# Reshaping a nanobody against a thiamin-binding domain

The target is a thiamin pyrophosphokinase thiamin-binding domain-containing protein from Candidatus Atribacteria bacterium 4572_76, and the sequence may represent just one domain. The site is a largely hydrophobic stretch of strands with adjoining loops. Every structure and outcome here comes from computation rather than experiment.

Target: MTAFIKEPGLEMGIIEREKIFFRKIGAGLSLIPLDEKVSGVTITGCKYSLEAGSLLRYKTRGISNIIEQEKAVITVENGLLSYVLNNDISSSTIPD

Starting nanobody: EVQLVESGGGLVQAGGSLRLSCVASGITSLSPIMAWYRQPPGNERDWVATIMRELTLYADSVKGRFTVSRDNAKNTLYLQMNSLEPEDTATYYCWDILKNIWGQGTLVTVSS

Predicted complex (target, then binder):
């Protein structure tokens, strides 16, 4: 399941292994761990990269990103990771 | 077998408030990702709000008026609806996104 909410300028979904975003330069990308720890997370094509790192459910720093390349790729080795892709939405709420 | 049961709907005058509840039955807990949708009479289901652990997101039409929250000890999802308008009239559904389970809905009618 790659997306479960799609509205103008807003997409939300689950990343079990890999998610690829095309033609989303400038979009905000938030990653929210659904497990206590999600590991083996690699982020390319975004302002802030990550290589085989970990995201912790109770930590909010570093979960906000911006897509900067035509192809952005998020991969996950262990755990469930959710995402919020937000472009051109002024009224959406995204945690820090 | 898991079921979601919404409650708290009813008739309310414009400007009023209601708090909806969605309770999971059985031995399992609500998933970390839950959503509220609503279906106005004669229309399709529209997204209202999503809660992903600590992250909350709202449709433009309800932002600032509705608040989604959860109480894990009670295994309950809430939707606090303030400053209700006639256009908020709908059957409200909770959705456990990871389990793909919908509640049966609770009717909210907002009169002028």

Numbering runs sequentially along each chain, without an antibody scheme. At the outset, the binder's framework Trp47 lies against the target's Ile5, Glu7, Leu10 and Met12, and all three binding loops, CDR1 to CDR3, make contact. Each step makes replacements in the binder and is compared with the parent, the best design so far.

## Step 1: Thr50Ala, Arg53Lys, Thr56Ala, Leu98Ile

Is this variant expected to keep, gain or lose binding? Likely to lose it. No dependable pose emerges. In the parent, CDR2's Thr50 rests on the target's Ile5 and Met12, and Arg53 hydrogen-bonds to the backbone of target Arg57. Alanine may underfill the first spot, while lysine keeps a positive charge beside the second.

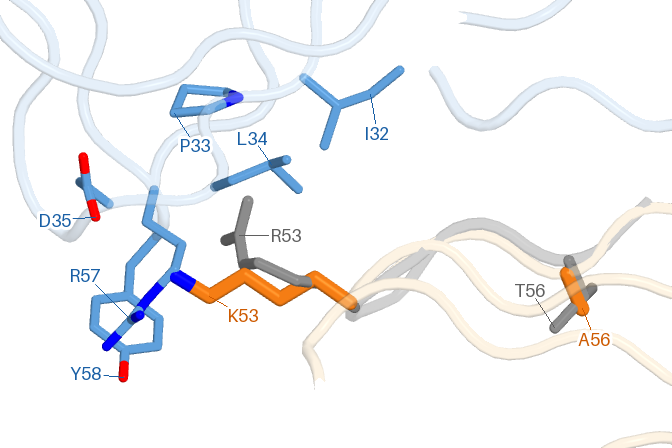
Arg53Lys and Thr56Ala on the parent's pose, with target Ile32, Arg57 and Tyr58; old side chains are gray, new ones orange and target residues blue. Dashes in these pictures mark polar contacts in a single prediction; the text counts only contacts that most of the models share.

## Step 2: Thr50Arg, Glu54Tyr, Thr56Ser, Trp95Asp

What is your verdict: a help, a hindrance, or neither? A predicted hindrance. The binder's placement becomes uncertain. CDR3's Trp95 had covered the target's Phe4, so both it and Thr50 give way to charges facing nonpolar surface, which is plausibly costly.

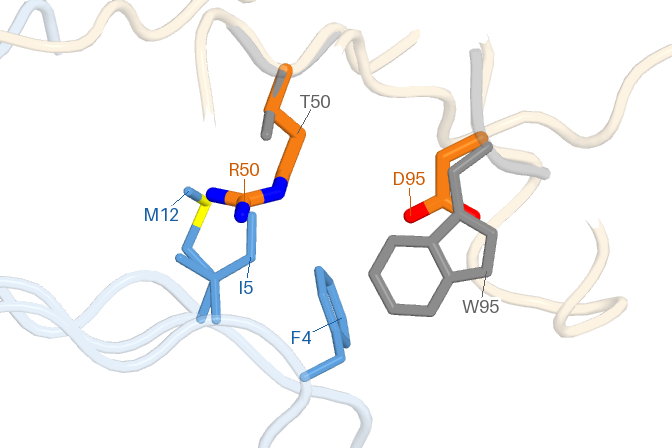
Thr50Arg and Trp95Asp on the parent's pose, with target Phe4, Ile5 and Met12.

## Step 3: Ile33Val, Leu55Met, Ile97Thr, Leu98Tyr

Is predicted binding impaired by these replacements? Yes, impaired. Four hydrophobic contacts are altered together: binder Ile33 with target Phe4 and Leu34, Leu55 with target Ile32, Ile97 with target Phe4, and Leu98 with target Ile14 and Leu34. Without a reliable pose, their effects cannot be separated.

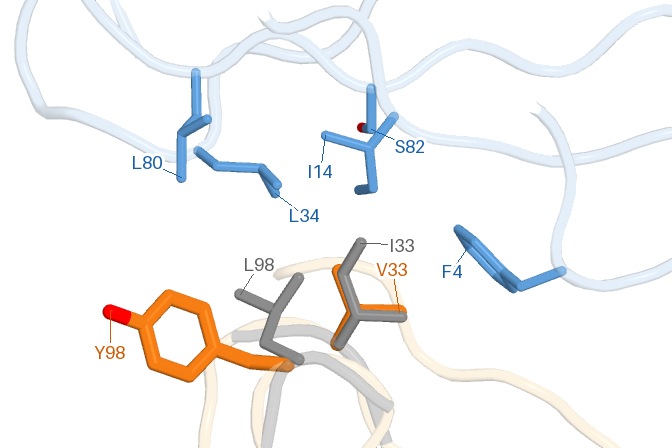
Leu98Tyr and Ile33Val on the parent's pose, with target Phe4, Ile14 and Leu34.

## Step 4: Pro32Ser, Thr50Asp, Thr56Ile, Leu98Arg

What is the computed binding outcome? A reduction. The model settles on no clear arrangement. CDR1's Pro32 only grazed the target's Leu34, so the likelier burdens are the new charges at 50 and 98, both facing greasy side chains.

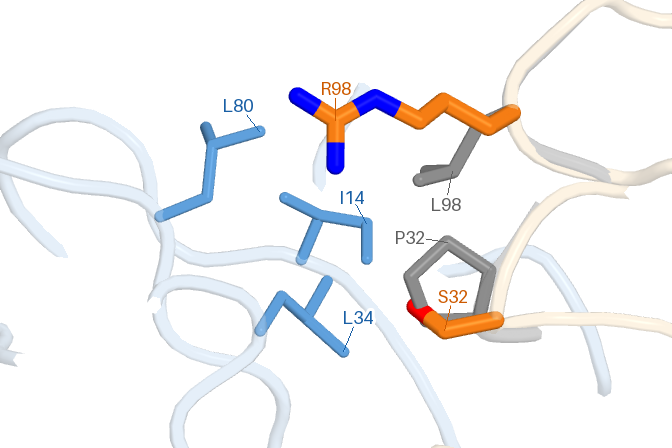
Leu98Arg and Pro32Ser on the parent's pose, with target Ile14, Leu34 and Leu80.

## Step 5: Thr56Tyr

Should we expect Thr56Tyr to keep, gain or lose binding? Likely to lose it. The pose becomes unreliable, although CDR2's Thr56 had no steady hold on the target. Contacts do not explain this; perhaps the threonine helps shape its loop.

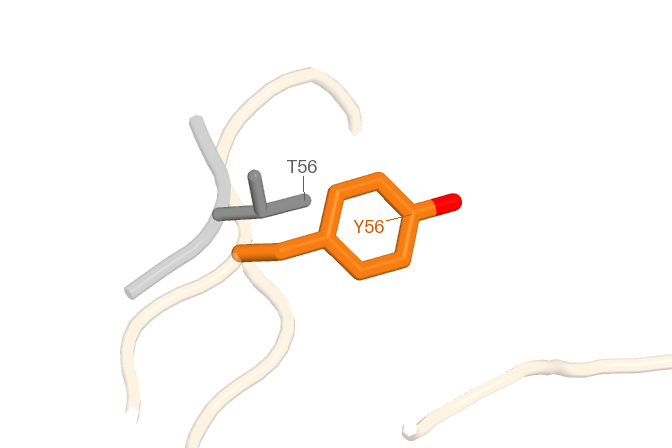
Thr56Tyr, with no target residue near enough to draw.

## Step 6: Thr50Met, Arg53Trp, Leu57Val, Leu98Ile

Do these replacements help, hinder, or do neither? They are predicted to hinder. No convincing complex forms. Tryptophan removes the like charge beside target Arg57 but adds bulk, and valine shortens the binder's Leu57, which reached target Met12 and Val84. Shape may matter as much as hydrophobicity.

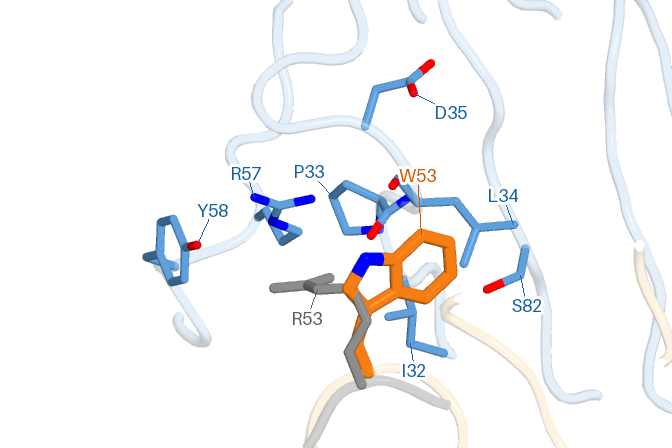
Arg53Trp on the parent's pose, with target Ile32, Arg57 and Tyr58.

## Step 7: Pro32Asp, Met52Phe, Thr56Ala, Asn100Gly

Does modelled binding suffer here? Yes, it does. The docking is left unresolved. Of these binder residues, only Met52 had a firm contact, with target Met12. A rigid ring may fit there less easily than flexible methionine, though the other replacements could also be responsible.

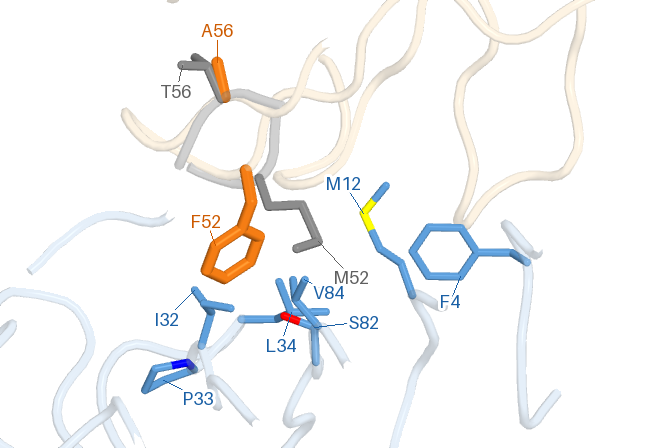
Met52Phe and Thr56Ala on the parent's pose, with target Met12, Ile32 and Val84.

## Step 8: Thr50Leu, Glu54Gln, Thr56Ser, Leu98Ile

What happens to predicted binding? It falls. These mostly conservative replacements yield no trustworthy pose. Leucine adds volume against the target's Ile5 and Met12, and isoleucine moves a branch point beside target Ile14 and Leu34; either might spoil the fit.

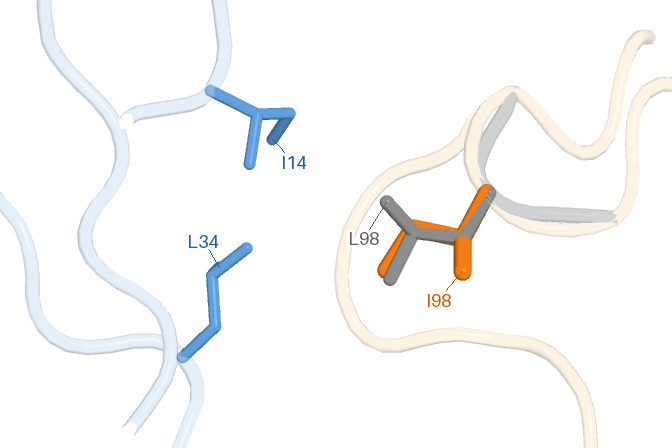
Leu98Ile on the parent's pose, with target Ile14 and Leu34.

## Step 9: Ile33Val, Leu55Phe, Thr56Ala, Leu98Pro

Is binding expected to be kept, gained or lost? Likely kept, at about the same level. The pose, however, is different. Binder Val33 now meets target Met12 and Val84, Pro98 also meets Val84, and Phe55 has no stable partner. One hydrophobic arrangement seems to substitute for another, and the starting design remains the parent.

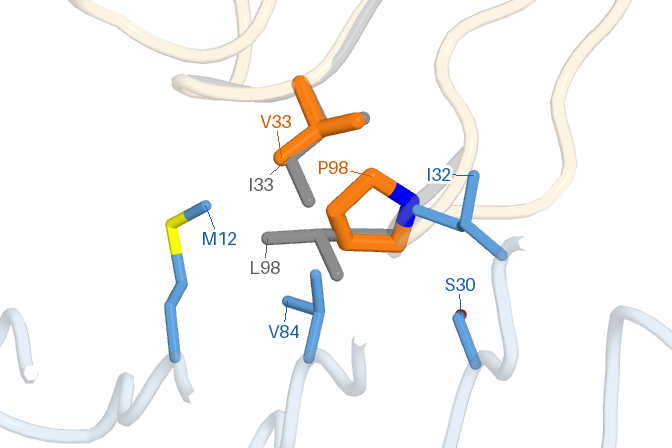
Leu98Pro and Ile33Val, with the old binder laid onto the new pose beside target Met12, Ile32 and Val84.

## Step 10: Pro32Tyr, Met52Ile, Arg53Val, Ile97Val

A help, a hindrance, or neither? A large predicted help. Binder Tyr32 lies against target Arg57 and hydrogen-bonds to it. Val53 gives up arginine's backbone hydrogen bond but sheds the like charge, nestling against target Ile32, Arg57 and Tyr58. Binder Ile52 contacts target Ile32 where methionine touched Met12, Val97 keeps target Phe4, and the unchanged Glu54 gains target Tyr58.

Neutral partners probably suit the target's arginine better than another cation, though this step cannot apportion credit. All four replacements pass into the new parent.

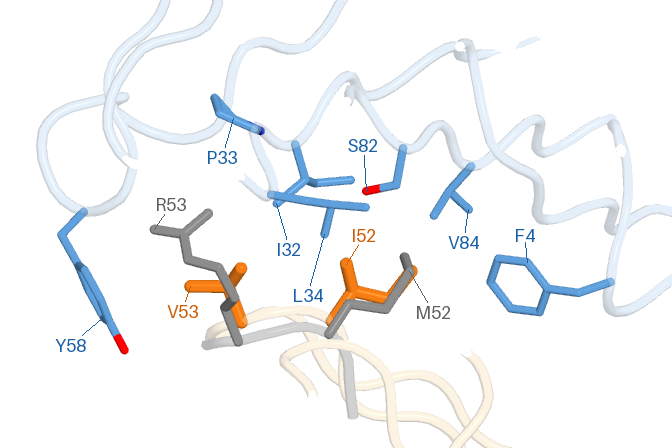
Arg53Val and Met52Ile, with target Ile32, Leu34 and Tyr58.

## Step 11: Tyr32Val, Ile33Met, Leu57Ile, Val97Gly

Is predicted binding impaired by this set? Yes, severely. Binder Val32 touches target Leu34 instead of bonding to Arg57, and Gly97 leaves target Phe4, merely brushing Ile14. Met33 adds target Ile14 and Ile57 keeps leucine's partners, but the binder's Val53 and Glu54 lose Tyr58, and its Leu98 loses Leu34. The grip appears to loosen in several places.

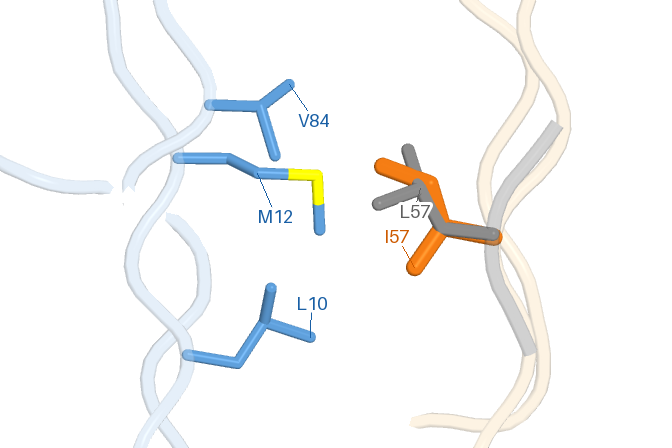
Leu57Ile, with target Leu10, Met12 and Val84.

## Step 12: Ile33Leu

What is the computed outcome of Ile33Leu? No meaningful shift. Leucine keeps the target's Phe4 and Leu34 and adds Ile14. An extra contact need not mean a better fit, and the parent retains isoleucine.

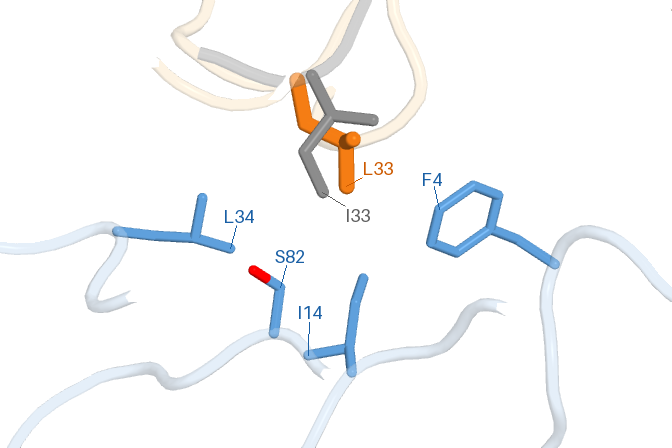
Ile33Leu, with target Phe4, Ile14 and Leu34.

## Step 13: Tyr32Asn, Ile33Phe, Leu57Phe, Val97Glu

Would you expect this variant to keep, gain or lose binding? Likely to keep it. The pose shifts. Binder Asn32 lacks the hydrogen bond to target Arg57, Phe33 lies on target Ile14, Leu34 and Ser82, and Phe57 holds target Met12 and Val84.

Meanwhile, binder Glu97 leaves Phe4 for a salt bridge with target Lys6. The binder's Tyr37 hydrogen-bonds to that lysine, its Trp47 trades Ile5 for Lys6, and its Asp60 makes a backbone hydrogen bond with target Glu7. These gains may offset the losses, but the parent stays.

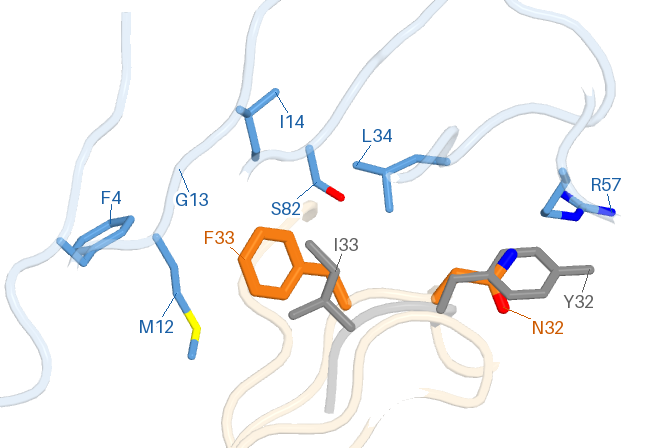
Ile33Phe and Tyr32Asn, with target Ile14, Leu34, Arg57 and Ser82.

## Step 14: Thr50Arg, Val53Phe, Leu57His, Val97Ile

What is the verdict on these replacements? A major predicted hindrance. No credible pose survives. Arginine and histidine bring polar groups to the patch around target Met12, while phenylalanine may crowd valine's place beside target Ile32 and Tyr58.

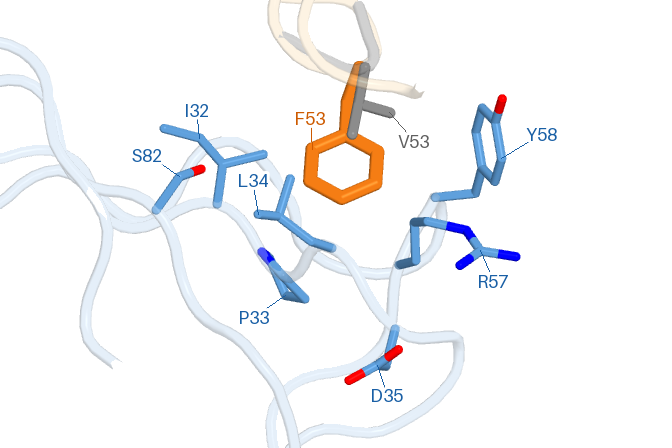
Val53Phe on the parent's pose, with target Ile32, Arg57 and Tyr58.

## Step 15: Tyr32Gln, Thr50Leu, Ile52Phe, Val97Ile

Is modelled binding harmed? Yes, greatly. The binder cannot be placed with confidence. The tyrosine that engaged target Arg57 is gone, and three side chains grow against the target's Ile5, Met12, Ile32 and Phe4, possibly overfilling the interface.

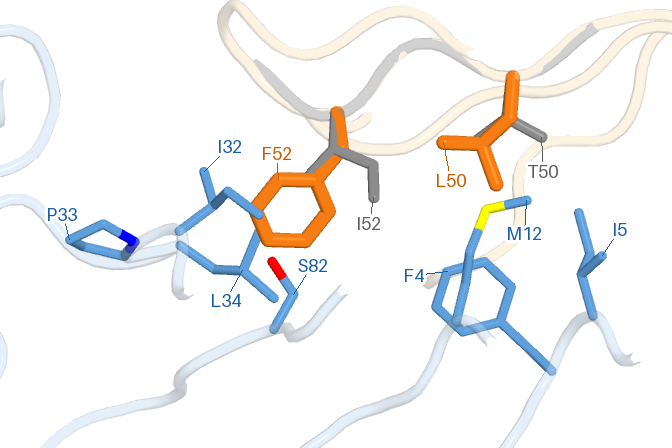
Ile52Phe and Thr50Leu on the parent's pose, with target Ile5, Met12 and Ile32.

## Step 16: Tyr32Met, Ile33Trp, Thr50Ile, Val53Gly

What binding outcome is predicted? A steep reduction. The pose is again indeterminate. Methionine cannot reproduce tyrosine's bond to target Arg57, glycine removes the side chain facing target Tyr58, and tryptophan may be too broad beside target Phe4 and Leu34.

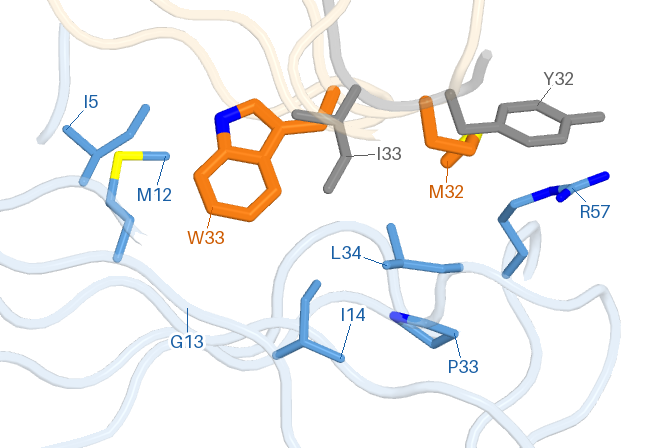
Ile33Trp and Tyr32Met, with target Ile14, Leu34 and Arg57.

## Step 17: Thr50Val

Is Thr50Val expected to keep, gain or lose binding? Likely to gain it. Valine touches the same target residues, Ile5 and Met12, with nearly the same shape, but exchanges a hydroxyl for a methyl. Removing a polar group from a greasy contact without adding bulk probably explains the gain. Val50 joins the parent.

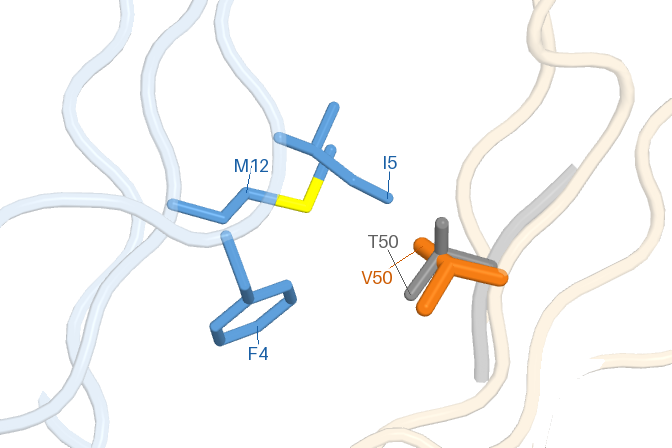
Thr50Val, with target Phe4, Ile5 and Met12.

## Step 18: Val53Arg

Does Val53Arg help, hinder, or do neither? It is predicted to hinder badly. Restoring the original arginine alone leaves no reliable pose, showing that this parent depends on its valine. A long cation presumably fits poorly against target Ile32 and Tyr58 and repels target Arg57.

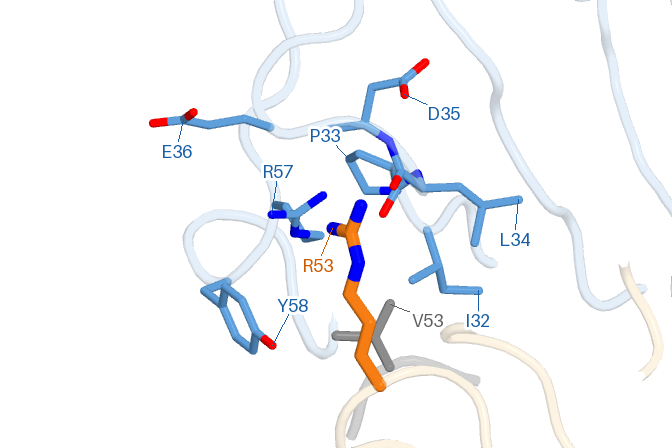
Val53Arg on the parent's pose, with target Ile32, Arg57 and Tyr58.

## Step 19: Val50Ile, Ile52Ser, Glu54Met, Leu57Ile

Is predicted binding impaired by these four? Yes, sharply. No well-defined complex remains. Serine withdraws hydrophobic cover from target Ile32, methionine alters the contact with target Tyr58, and both isoleucines reshape the surface facing target Met12. Any of these could contribute.

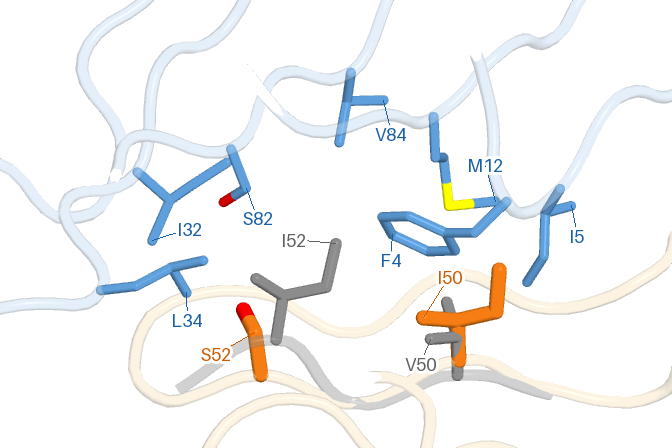
Ile52Ser and Val50Ile on the parent's pose, with target Ile5, Met12 and Ile32.

## What this target wants

The best design carries Pro32Tyr, Thr50Val, Met52Ile, Arg53Val and Ile97Val. It has a confidently modelled interface and is predicted to bind far better than the start.

Final nanobody: EVQLVESGGGLVQAGGSLRLSCVASGITSLSYIMAWYRQPPGNERDWVAVIIVELTLYADSVKGRFTVSRDNAKNTLYLQMNSLEPEDTATYYCWDVLKNIWGQGTLVTVSS

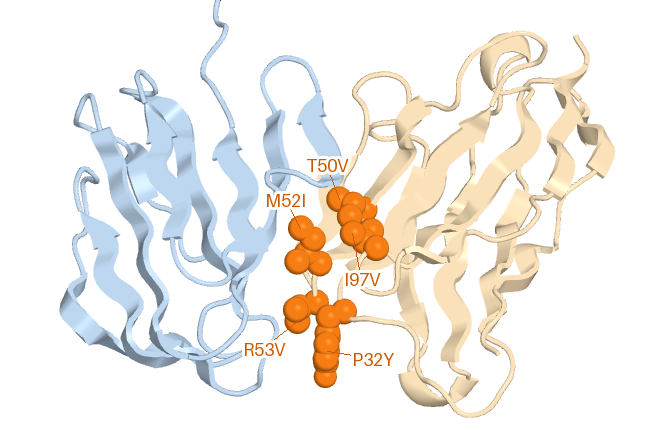
The final complex, with the target pale blue, the binder pale orange and side chains that differ from the start as orange spheres.

The predictions favor closely fitted hydrophobic side chains. The binder's Trp47, Val50 and Leu57 surround target Met12, while its Ile52, Val53 and Leu55 cover target Ile32. Binder positions 33, 97 and 98 supply aliphatic groups to the Phe4 and Leu34 patch, with isoleucine or leucine serving equally at 33. At the target's loop, binder Tyr32 offers Arg57 a ring and a hydrogen bond, and binder Glu54 rests on Tyr58.

The clearest preferences are for valine at binder positions 50 and 53. The predictions argue against arginine at 53 and tyrosine at 56. Less certainly, since the evidence comes from combined replacements, they discourage charge or extra bulk at 50, aromatic rings at 52 and 53, and glycine at 53 or 97.